# Mutating a minibinder against an Actinomycetota transcriptional repressor

The target was a transcriptional repressor from Actinomycetota, or possibly one domain of it.

Target sequence: MADPRGDIPELDTIVALRLRQVGQRLTPRRRSLLQILRSAIRPLTIHEILDRGSELAMSSAYRNLTVLEHAGVVNRVITKEDFGRYELAEELTEHHHHLVCSSCGLVRDLLPDVDAERLLNVAMRRAIEQGFAPATHRLDIVGLCADCAAREPA

Starting binder: SMTTEEKIENIKIELQNLEFAILDIIKEMGGGDDSEGILAIKNLIEMYEEYEKIYAELLEELQ

The two are predicted to dock like this:
Amino acid sequence: MADPRGDIPELDTIVALRLRQVGQRLTPRRRSLLQILRSAIRPLTIHEILDRGSELAMSSAYRNLTVLEHAGVVNRVITKEDFGRYELAEELTEHHHHLVCSSCGLVRDLLPDVDAERLLNVAMRRAIEQGFAPATHRLDIVGLCADCAAREPA
Amino acid sequence: SMTTEEKIENIKIELQNLEFAILDIIKEMGGGDDSEGILAIKNLIEMYEEYEKIYAELLEELQ
Repeated sequence: MADPRGDIPELDTIVALRLRQVGQRLTPRRRSLLQILRSAIRPLTIHEILDRGSELAMSSAYRNLTVLEHAGVVNRVITKEDFGRYELAEELTEHHHHLVCSSCGLVRDLLPDVDAERLLNVAMRRAIEQGFAPATHRLDIVGLCADCAAREPA
Repeated sequence: SMTTEEKIENIKIELQNLEFAILDIIKEMGGGDDSEGILAIKNLIEMYEEYEKIYAELLEELQ
């Protein structure tokens, strides 16, 4: 099988921790569901999840998605347009944007910016148009934190 | 995009699928301790209620 990119140990570690907090484990079936959701470019219905390679019965898929939702790993969306769709929780996506101090190593989350997200979404869409499979991105802004900048001689 | 009629047909199918899933979980629970099953049933009932609400709204749009 030809997709080693589905194997990101940091996601599995975070998910296992979240599941342990609610008395649960990251089983092979739960990992399979997460990999399907992670590779999707949009929230998926139960049917789309089952069609994408899960061999679970529908009841078993619902059981496992419920556990993942309870652990805060998966979100469920229901609207007129999106009949019972599932996606990874926002904080588990690889859209983390960071400020990194090059002097002291301080790492901080970059505050949300709608215009930056729009630009990054355009770039992601262009990658898809060039034939890339669902991709992730990272954004690190490197510079000096306020404390280090105040200590630097002019 | 789907028409209102297509959405109605899809949600009727989904309601039936939720009913079968709930029944299957109940049958699987047996007499043992199954907190996962209870939680799943609660979530599926909530989803069923949301689908019924959407179904009613779609029927009103059709009229």

All structures and binding changes described here were predicted by computation, and none was measured.

Round 1. In the N10R+I54L variant, predicted recognition of the target was intact. Binder Arg10 lay against target Phe83 as the asparagine had, while Leu54 kept the isoleucine's contact with target Lys80 but not Thr79. The starting design remained the reference, the best design so far.

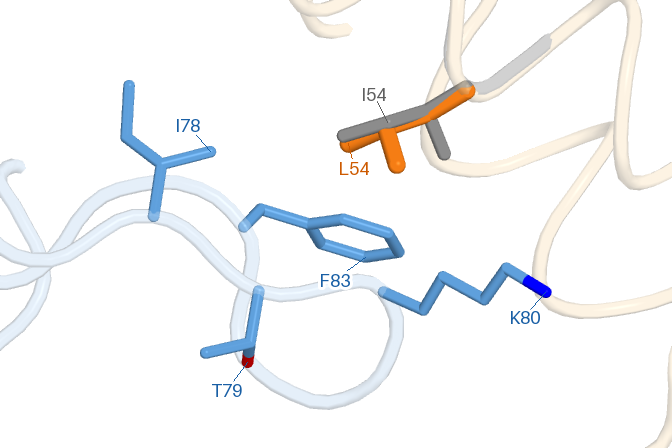
I54L beside target Ile78, Thr79, Lys80 and Phe83 (blue), with the old side chain (gray) overlaid on the pose of the new (orange). Each close-up shows one of several predicted models, with close polar atoms joined by dashes; the text counts only contacts that most of the models share.

Round 2. The M2V+I25V change seemed to do nothing to predicted binding. Binder position 2 made no lasting contact either way, and the smaller Val25 still reached target Ser59. Neither mutation was kept.

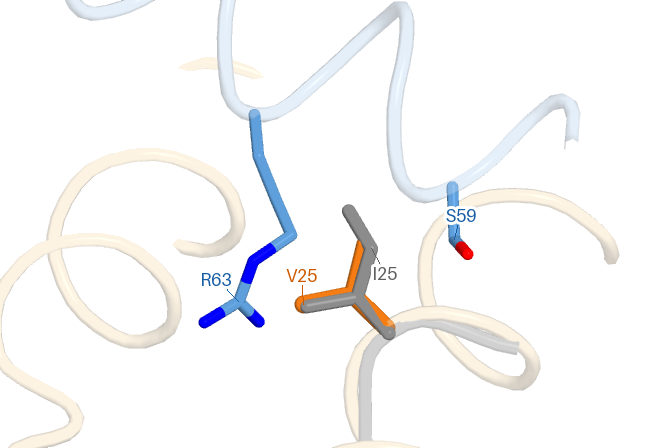
I25V near target Ser59 and Arg63, with the old binder overlaid on the new pose.

Round 3. When N10R+I11V was introduced, predicted binding improved. Binder Val11 packed against target Phe83, which the isoleucine had only grazed, and Arg10 stayed on that residue. Elsewhere, binder Glu50 gained a salt bridge to target Arg76. Better enclosure of the phenylalanine may explain the gain, though neither mutation was tested alone. This became the reference.

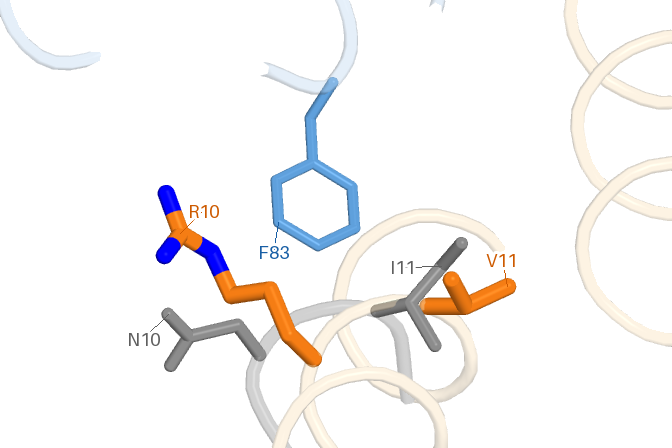
N10R+I11V beside target Phe83.

Round 4. Carrying R10V+E14L+M47V+I54D, the modelled complex appeared far less stable than the reference, and no reliable pose emerged. Binder Glu14 had hydrogen-bonded to target His47, while Met47 and Ile54 had both covered target Ile78. Shortening one hydrophobic side chain and charging the other plausibly spoiled that packing.

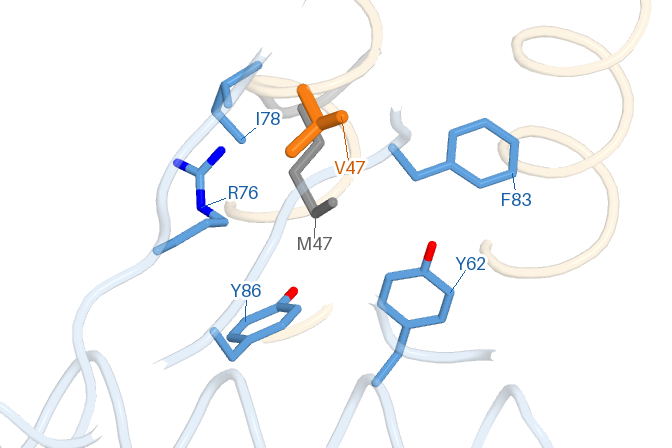
M47V among target Tyr62, Arg76, Ile78, Phe83 and Tyr86.

Round 5. In the I25K+D34P+L39R+E50Q variant, predicted recognition was far poorer, and the binder could not be placed with confidence. Its Asp34 had paired with target Arg63, which Ile25 also touched, and Leu39 had rested on target Thr66 and His70. Removing two acids and adding two bases probably suited this arginine-rich surface badly.

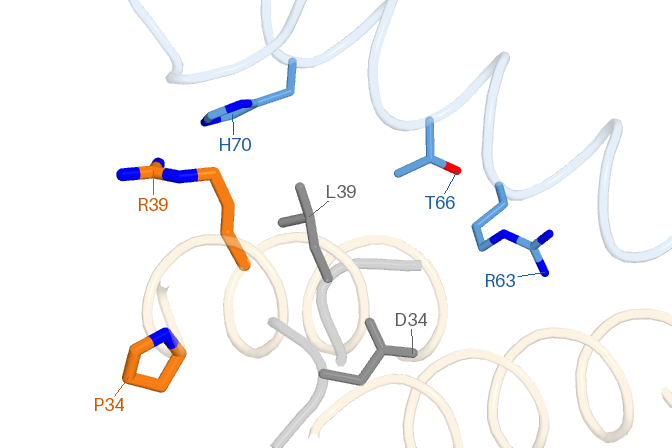
L39R and D34P with target Arg63, Thr66 and His70.

Round 6. The I25T+E46D+Y51L+I54R change seemed to hurt predicted binding severely, leaving the pose uncertain. Binder Tyr51 had packed against target Ile78 and Phe83 and hydrogen-bonded to the Gly84 backbone, which a leucine side chain cannot do. Arginine also brought charge to binder position 54, near target Lys80. Either could have contributed.

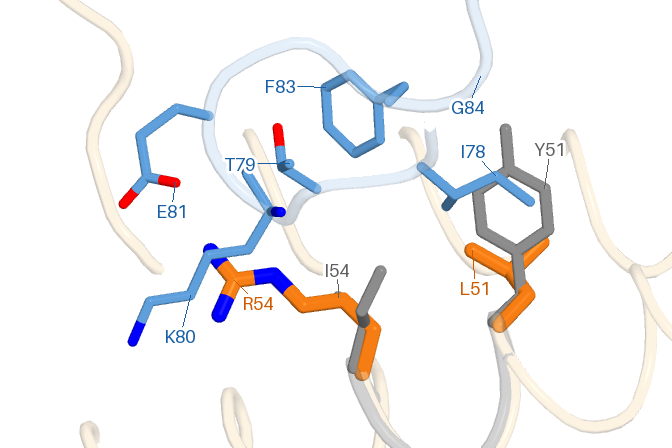
I54R and Y51L overlaid on the earlier pose, near target Ile78, Lys80, Phe83 and Gly84.

Round 7. With N17D+I54L introduced into the reference, predicted binding declined. Binder Asp17 kept its contact with target Met58 and added a hydrogen bond to His47. Leu54 left target Ile78 and Thr79 for Phe83, still touching Lys80. These exchanges did not clearly explain the decline.

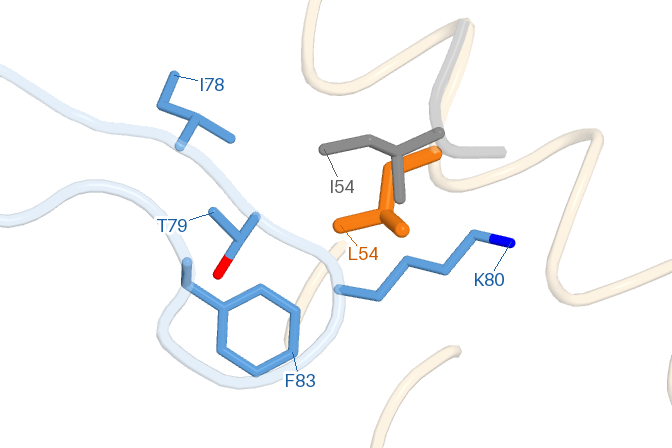
I54L with target Ile78, Thr79, Lys80 and Phe83.

Round 8. With R10E+N43I, the computed complex looked much less stable. Binder Asn43 had hydrogen-bonded to target Thr66, Glu69 and Arg76, whereas isoleucine merely leaned on Thr66. Glu10 still touched target Phe83. The lost hydrogen bonds were a likely cost, but could not be separated from the charge reversal.

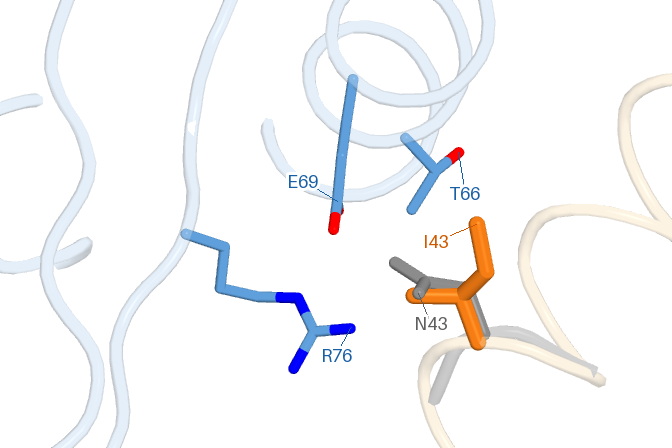
N43I facing target Thr66, Glu69 and Arg76.

Round 9. In the A40L+Y51N variant, recognition was predicted to be much poorer, with no dependable pose. Binder Ala40 had sat against target Arg63 and Thr66, where leucine may be too bulky. Asn51 was probably too short to replace the tyrosine on target Ile78, Phe83 and Gly84.

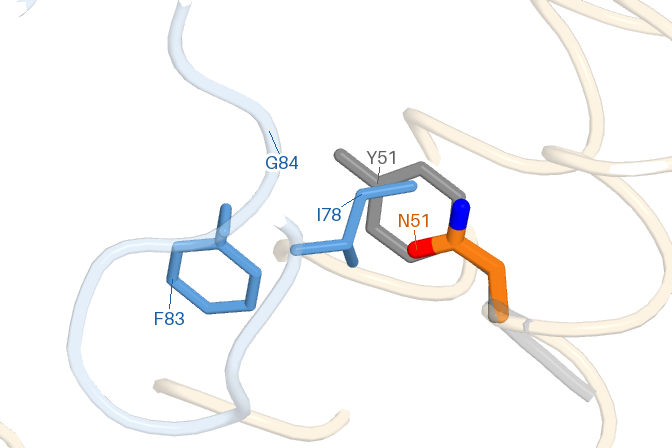
Y51N overlaid on the earlier pose, beside target Ile78, Phe83 and Gly84.

Round 10. The N17D+E50Q change seemed to help predicted binding. Binder Asp17 again hydrogen-bonded to target His47, a good partner for a carboxylate. Gln50 replaced the salt bridge to target Arg76 with a hydrogen bond and stayed on Ile78. Since N17D had also featured in round 7, its value may depend on its company. Both mutations entered the reference.

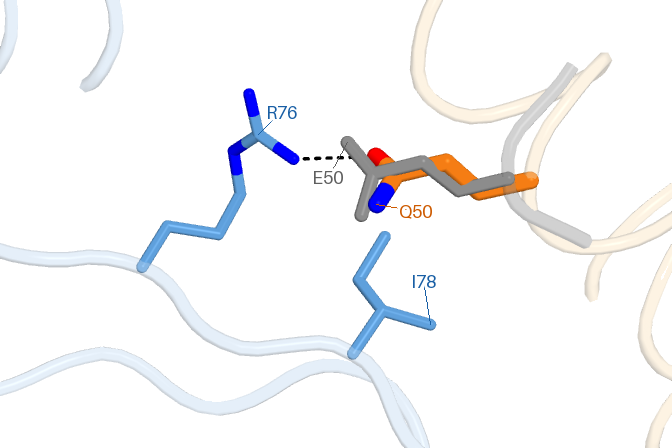
E50Q beside target Arg76 and Ile78.

Round 11. When L23P+S35P+Q50E+I54L was introduced, modelled binding improved. Binder Glu50 recovered its salt bridge to target Arg76, and Leu54 moved from target Ile78, Thr79 and Lys80 onto Phe83, whose backbone gained a hydrogen bond from binder Arg10. Binder positions 23 and 35 made no steady contact before or after, so any effect of the prolines was presumably indirect, perhaps through helix shape. All four were carried forward, their separate contributions unknown.

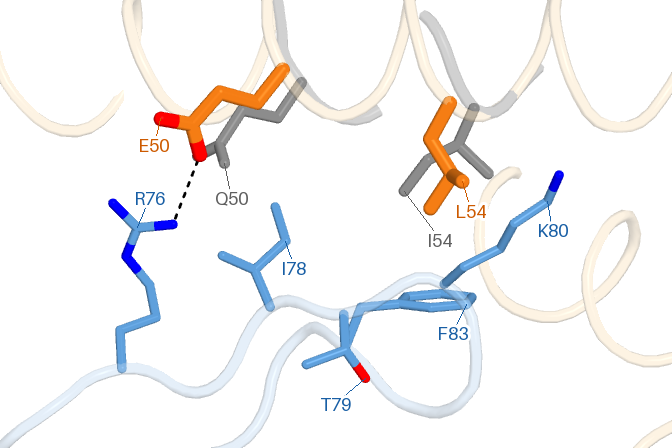
I54L and Q50E with target Arg76, Ile78, Thr79, Lys80 and Phe83.

Round 12. Carrying D17E+L18M, the predicted complex appeared far less stable than the new reference. Binder Glu17 kept the bond to target His47 but lost the aspartate's packing on Met58 and Tyr62. Met18 only brushed that tyrosine, where leucine had packed. The longer, more flexible side chains apparently fitted less snugly.

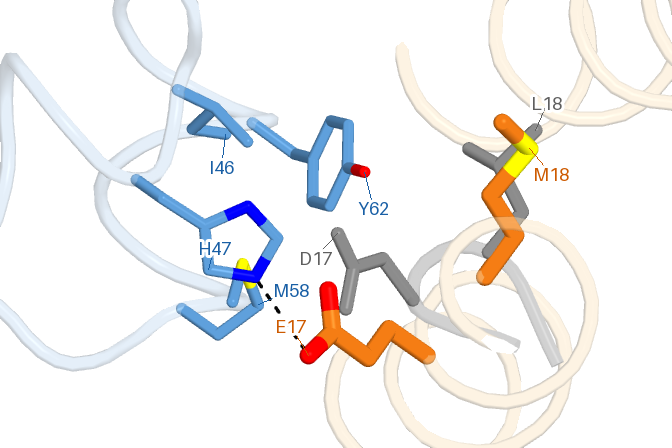
D17E+L18M near target Ile46, His47, Met58 and Tyr62.

Round 13. In the R10Q+L44A+E50Q+L54I variant, computed recognition was far poorer. Binder Gln10 lost the backbone bond to target Phe83, Ala44 fell short of target Tyr62, and Gln50 gave up target Arg76. Ile54 returned to its former contacts. Gln50 and Ile54 had served in an earlier reference, which cast more suspicion on the other two mutations.

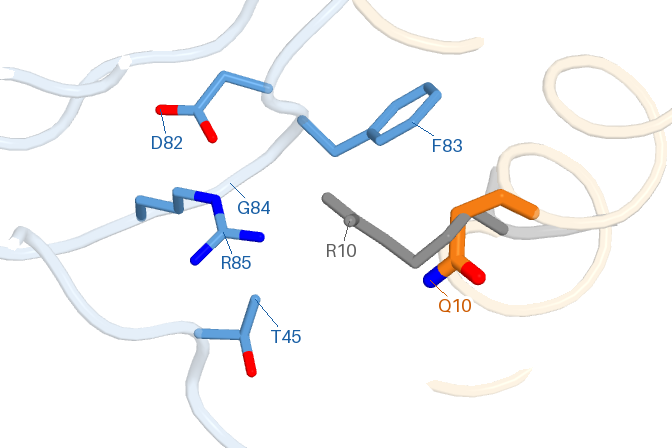
R10Q near target Thr45, Asp82, Phe83, Gly84 and Arg85.

Round 14. The E28Q+E36K change seemed to hurt greatly in the prediction, which gave no trustworthy pose. Binder Glu28 had hydrogen-bonded to target Ser59, and Glu36 had formed salt bridges with target Arg30 and Arg63. A lysine between those arginines would probably be repelled.

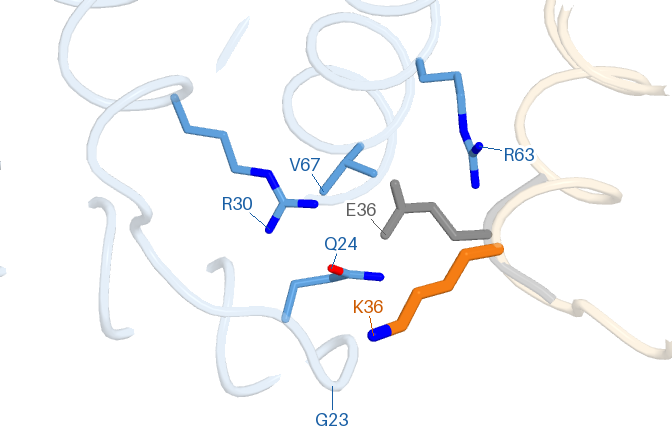
E36K among target Gln24, Arg30, Arg63 and Val67.

Round 15. Once R10L+E14T+M29R+E50R was introduced, predicted binding fell sharply and the binder's placement was unresolved. Its Arg10 and Glu14 had both lain on target Phe83. Besides disturbing that site, the mutations put arginines near target Arg63 and Arg76, the latter replacing a salt bridge, so repulsion plausibly contributed.

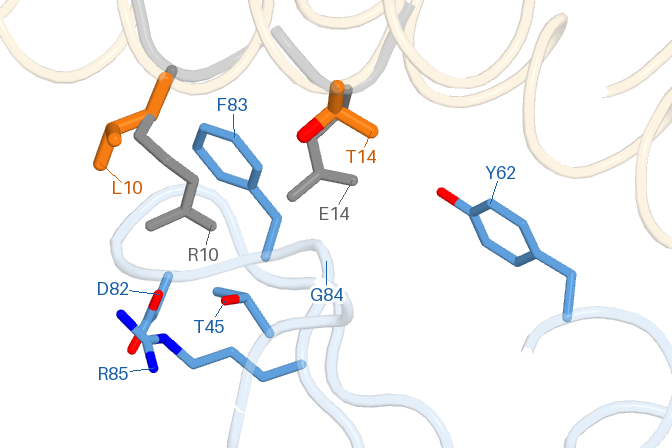
R10L and E14T overlaid on the earlier pose, near target Tyr62, Phe83 and Arg85.

Round 16. With E36Y+E50W, the modelled complex appeared much less stable. Both rings found partners: binder Tyr36 bonded to the target's Val22 backbone and touched Gln24, Val67 and His70, while Trp50 covered target Ile78 and Thr79. This apparently failed to repay the glutamates' lost salt bridges to target Arg30, Arg63 and Arg76.

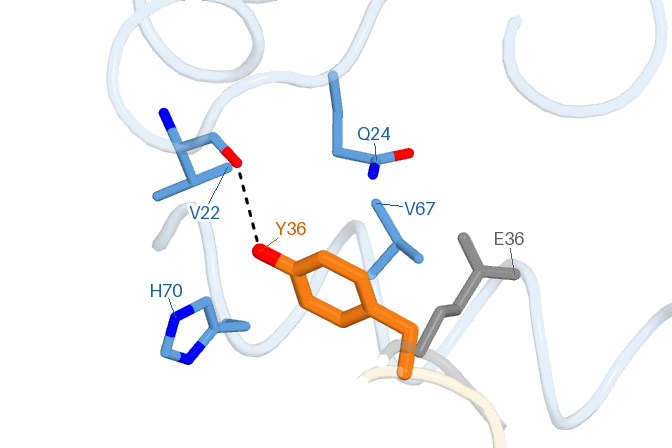
E36Y with target Val22, Gln24, Val67 and His70, the old binder overlaid on the new pose.

Round 17. In the A40V+Y48H variant, predicted recognition was about the same. Binder Val40 sat on target Arg63 and Thr66 as alanine had, suggesting room for a little more bulk, and position 48 had no steady contact with either side chain. The reference was unchanged.

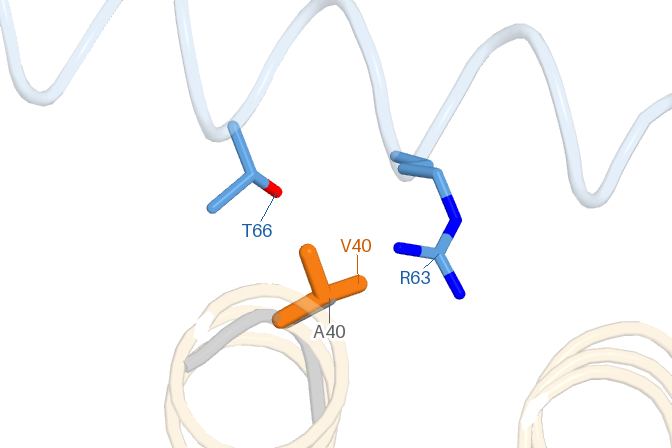
A40V against target Arg63 and Thr66, the old binder overlaid on the new pose.

Round 18. The D17Q+L18R+A21K+E50N change seemed to hurt predicted binding badly, and no convincing pose was found. Binder Asp17, Leu18 and Ala21 had all lain against target Tyr62, where long, positive side chains probably fitted poorly. The acid paired with target Arg76 was also removed.

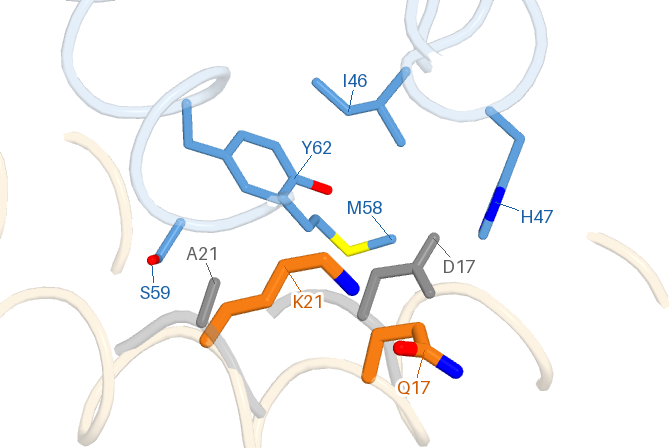
D17Q and A21K overlaid on the earlier pose, near target His47, Met58, Ser59 and Tyr62.

The best design was the one from round 11. It differed from the start by N10R+I11V+N17D+L23P+S35P+I54L and was predicted to bind far better, with a confidently modelled interface.

Final binder: SMTTEEKIERVKIELQDLEFAIPDIIKEMGGGDDPEGILAIKNLIEMYEEYEKLYAELLEELQ

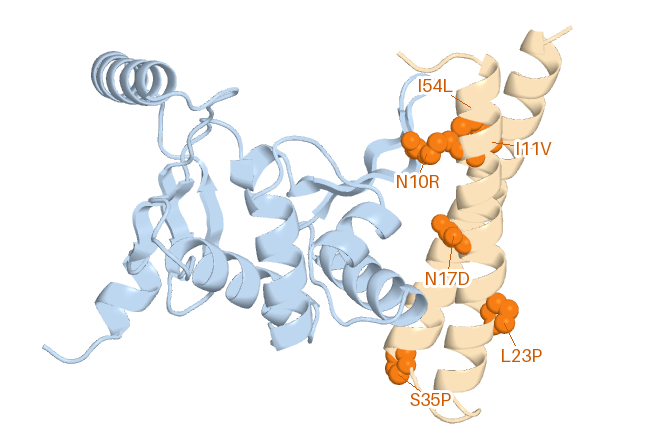
The final complex, with the target pale blue, the binder pale orange and side chains that differ from the start as orange spheres.

The predictions favored two binder helices packed closely around the target's Phe83 and Tyr62. Binder Arg10, Val11, Glu14, Tyr51 and Leu54 surrounded the phenylalanine, with Arg10 and Tyr51 also bonding to the target backbone. The tyrosine site suited compact binder residues, Asp17 and Ala21, alongside leucines at 18 and 44, with the aspartate also reaching target His47.

Around this packing, the models favored acids facing the target's arginines: binder Asp34 and Glu36 toward Arg63, Glu36 also toward Arg30, and Glu50 toward Arg76, although glutamine served at 50 in one background. Binder position 43 suited a hydrogen-bonding side chain, and 40 a small one. The changes to avoid, inferred from combined mutations, were positive or aromatic replacements for those acids, longer side chains at 17, 18 and 21, and smaller ones at 44, 47 and 51.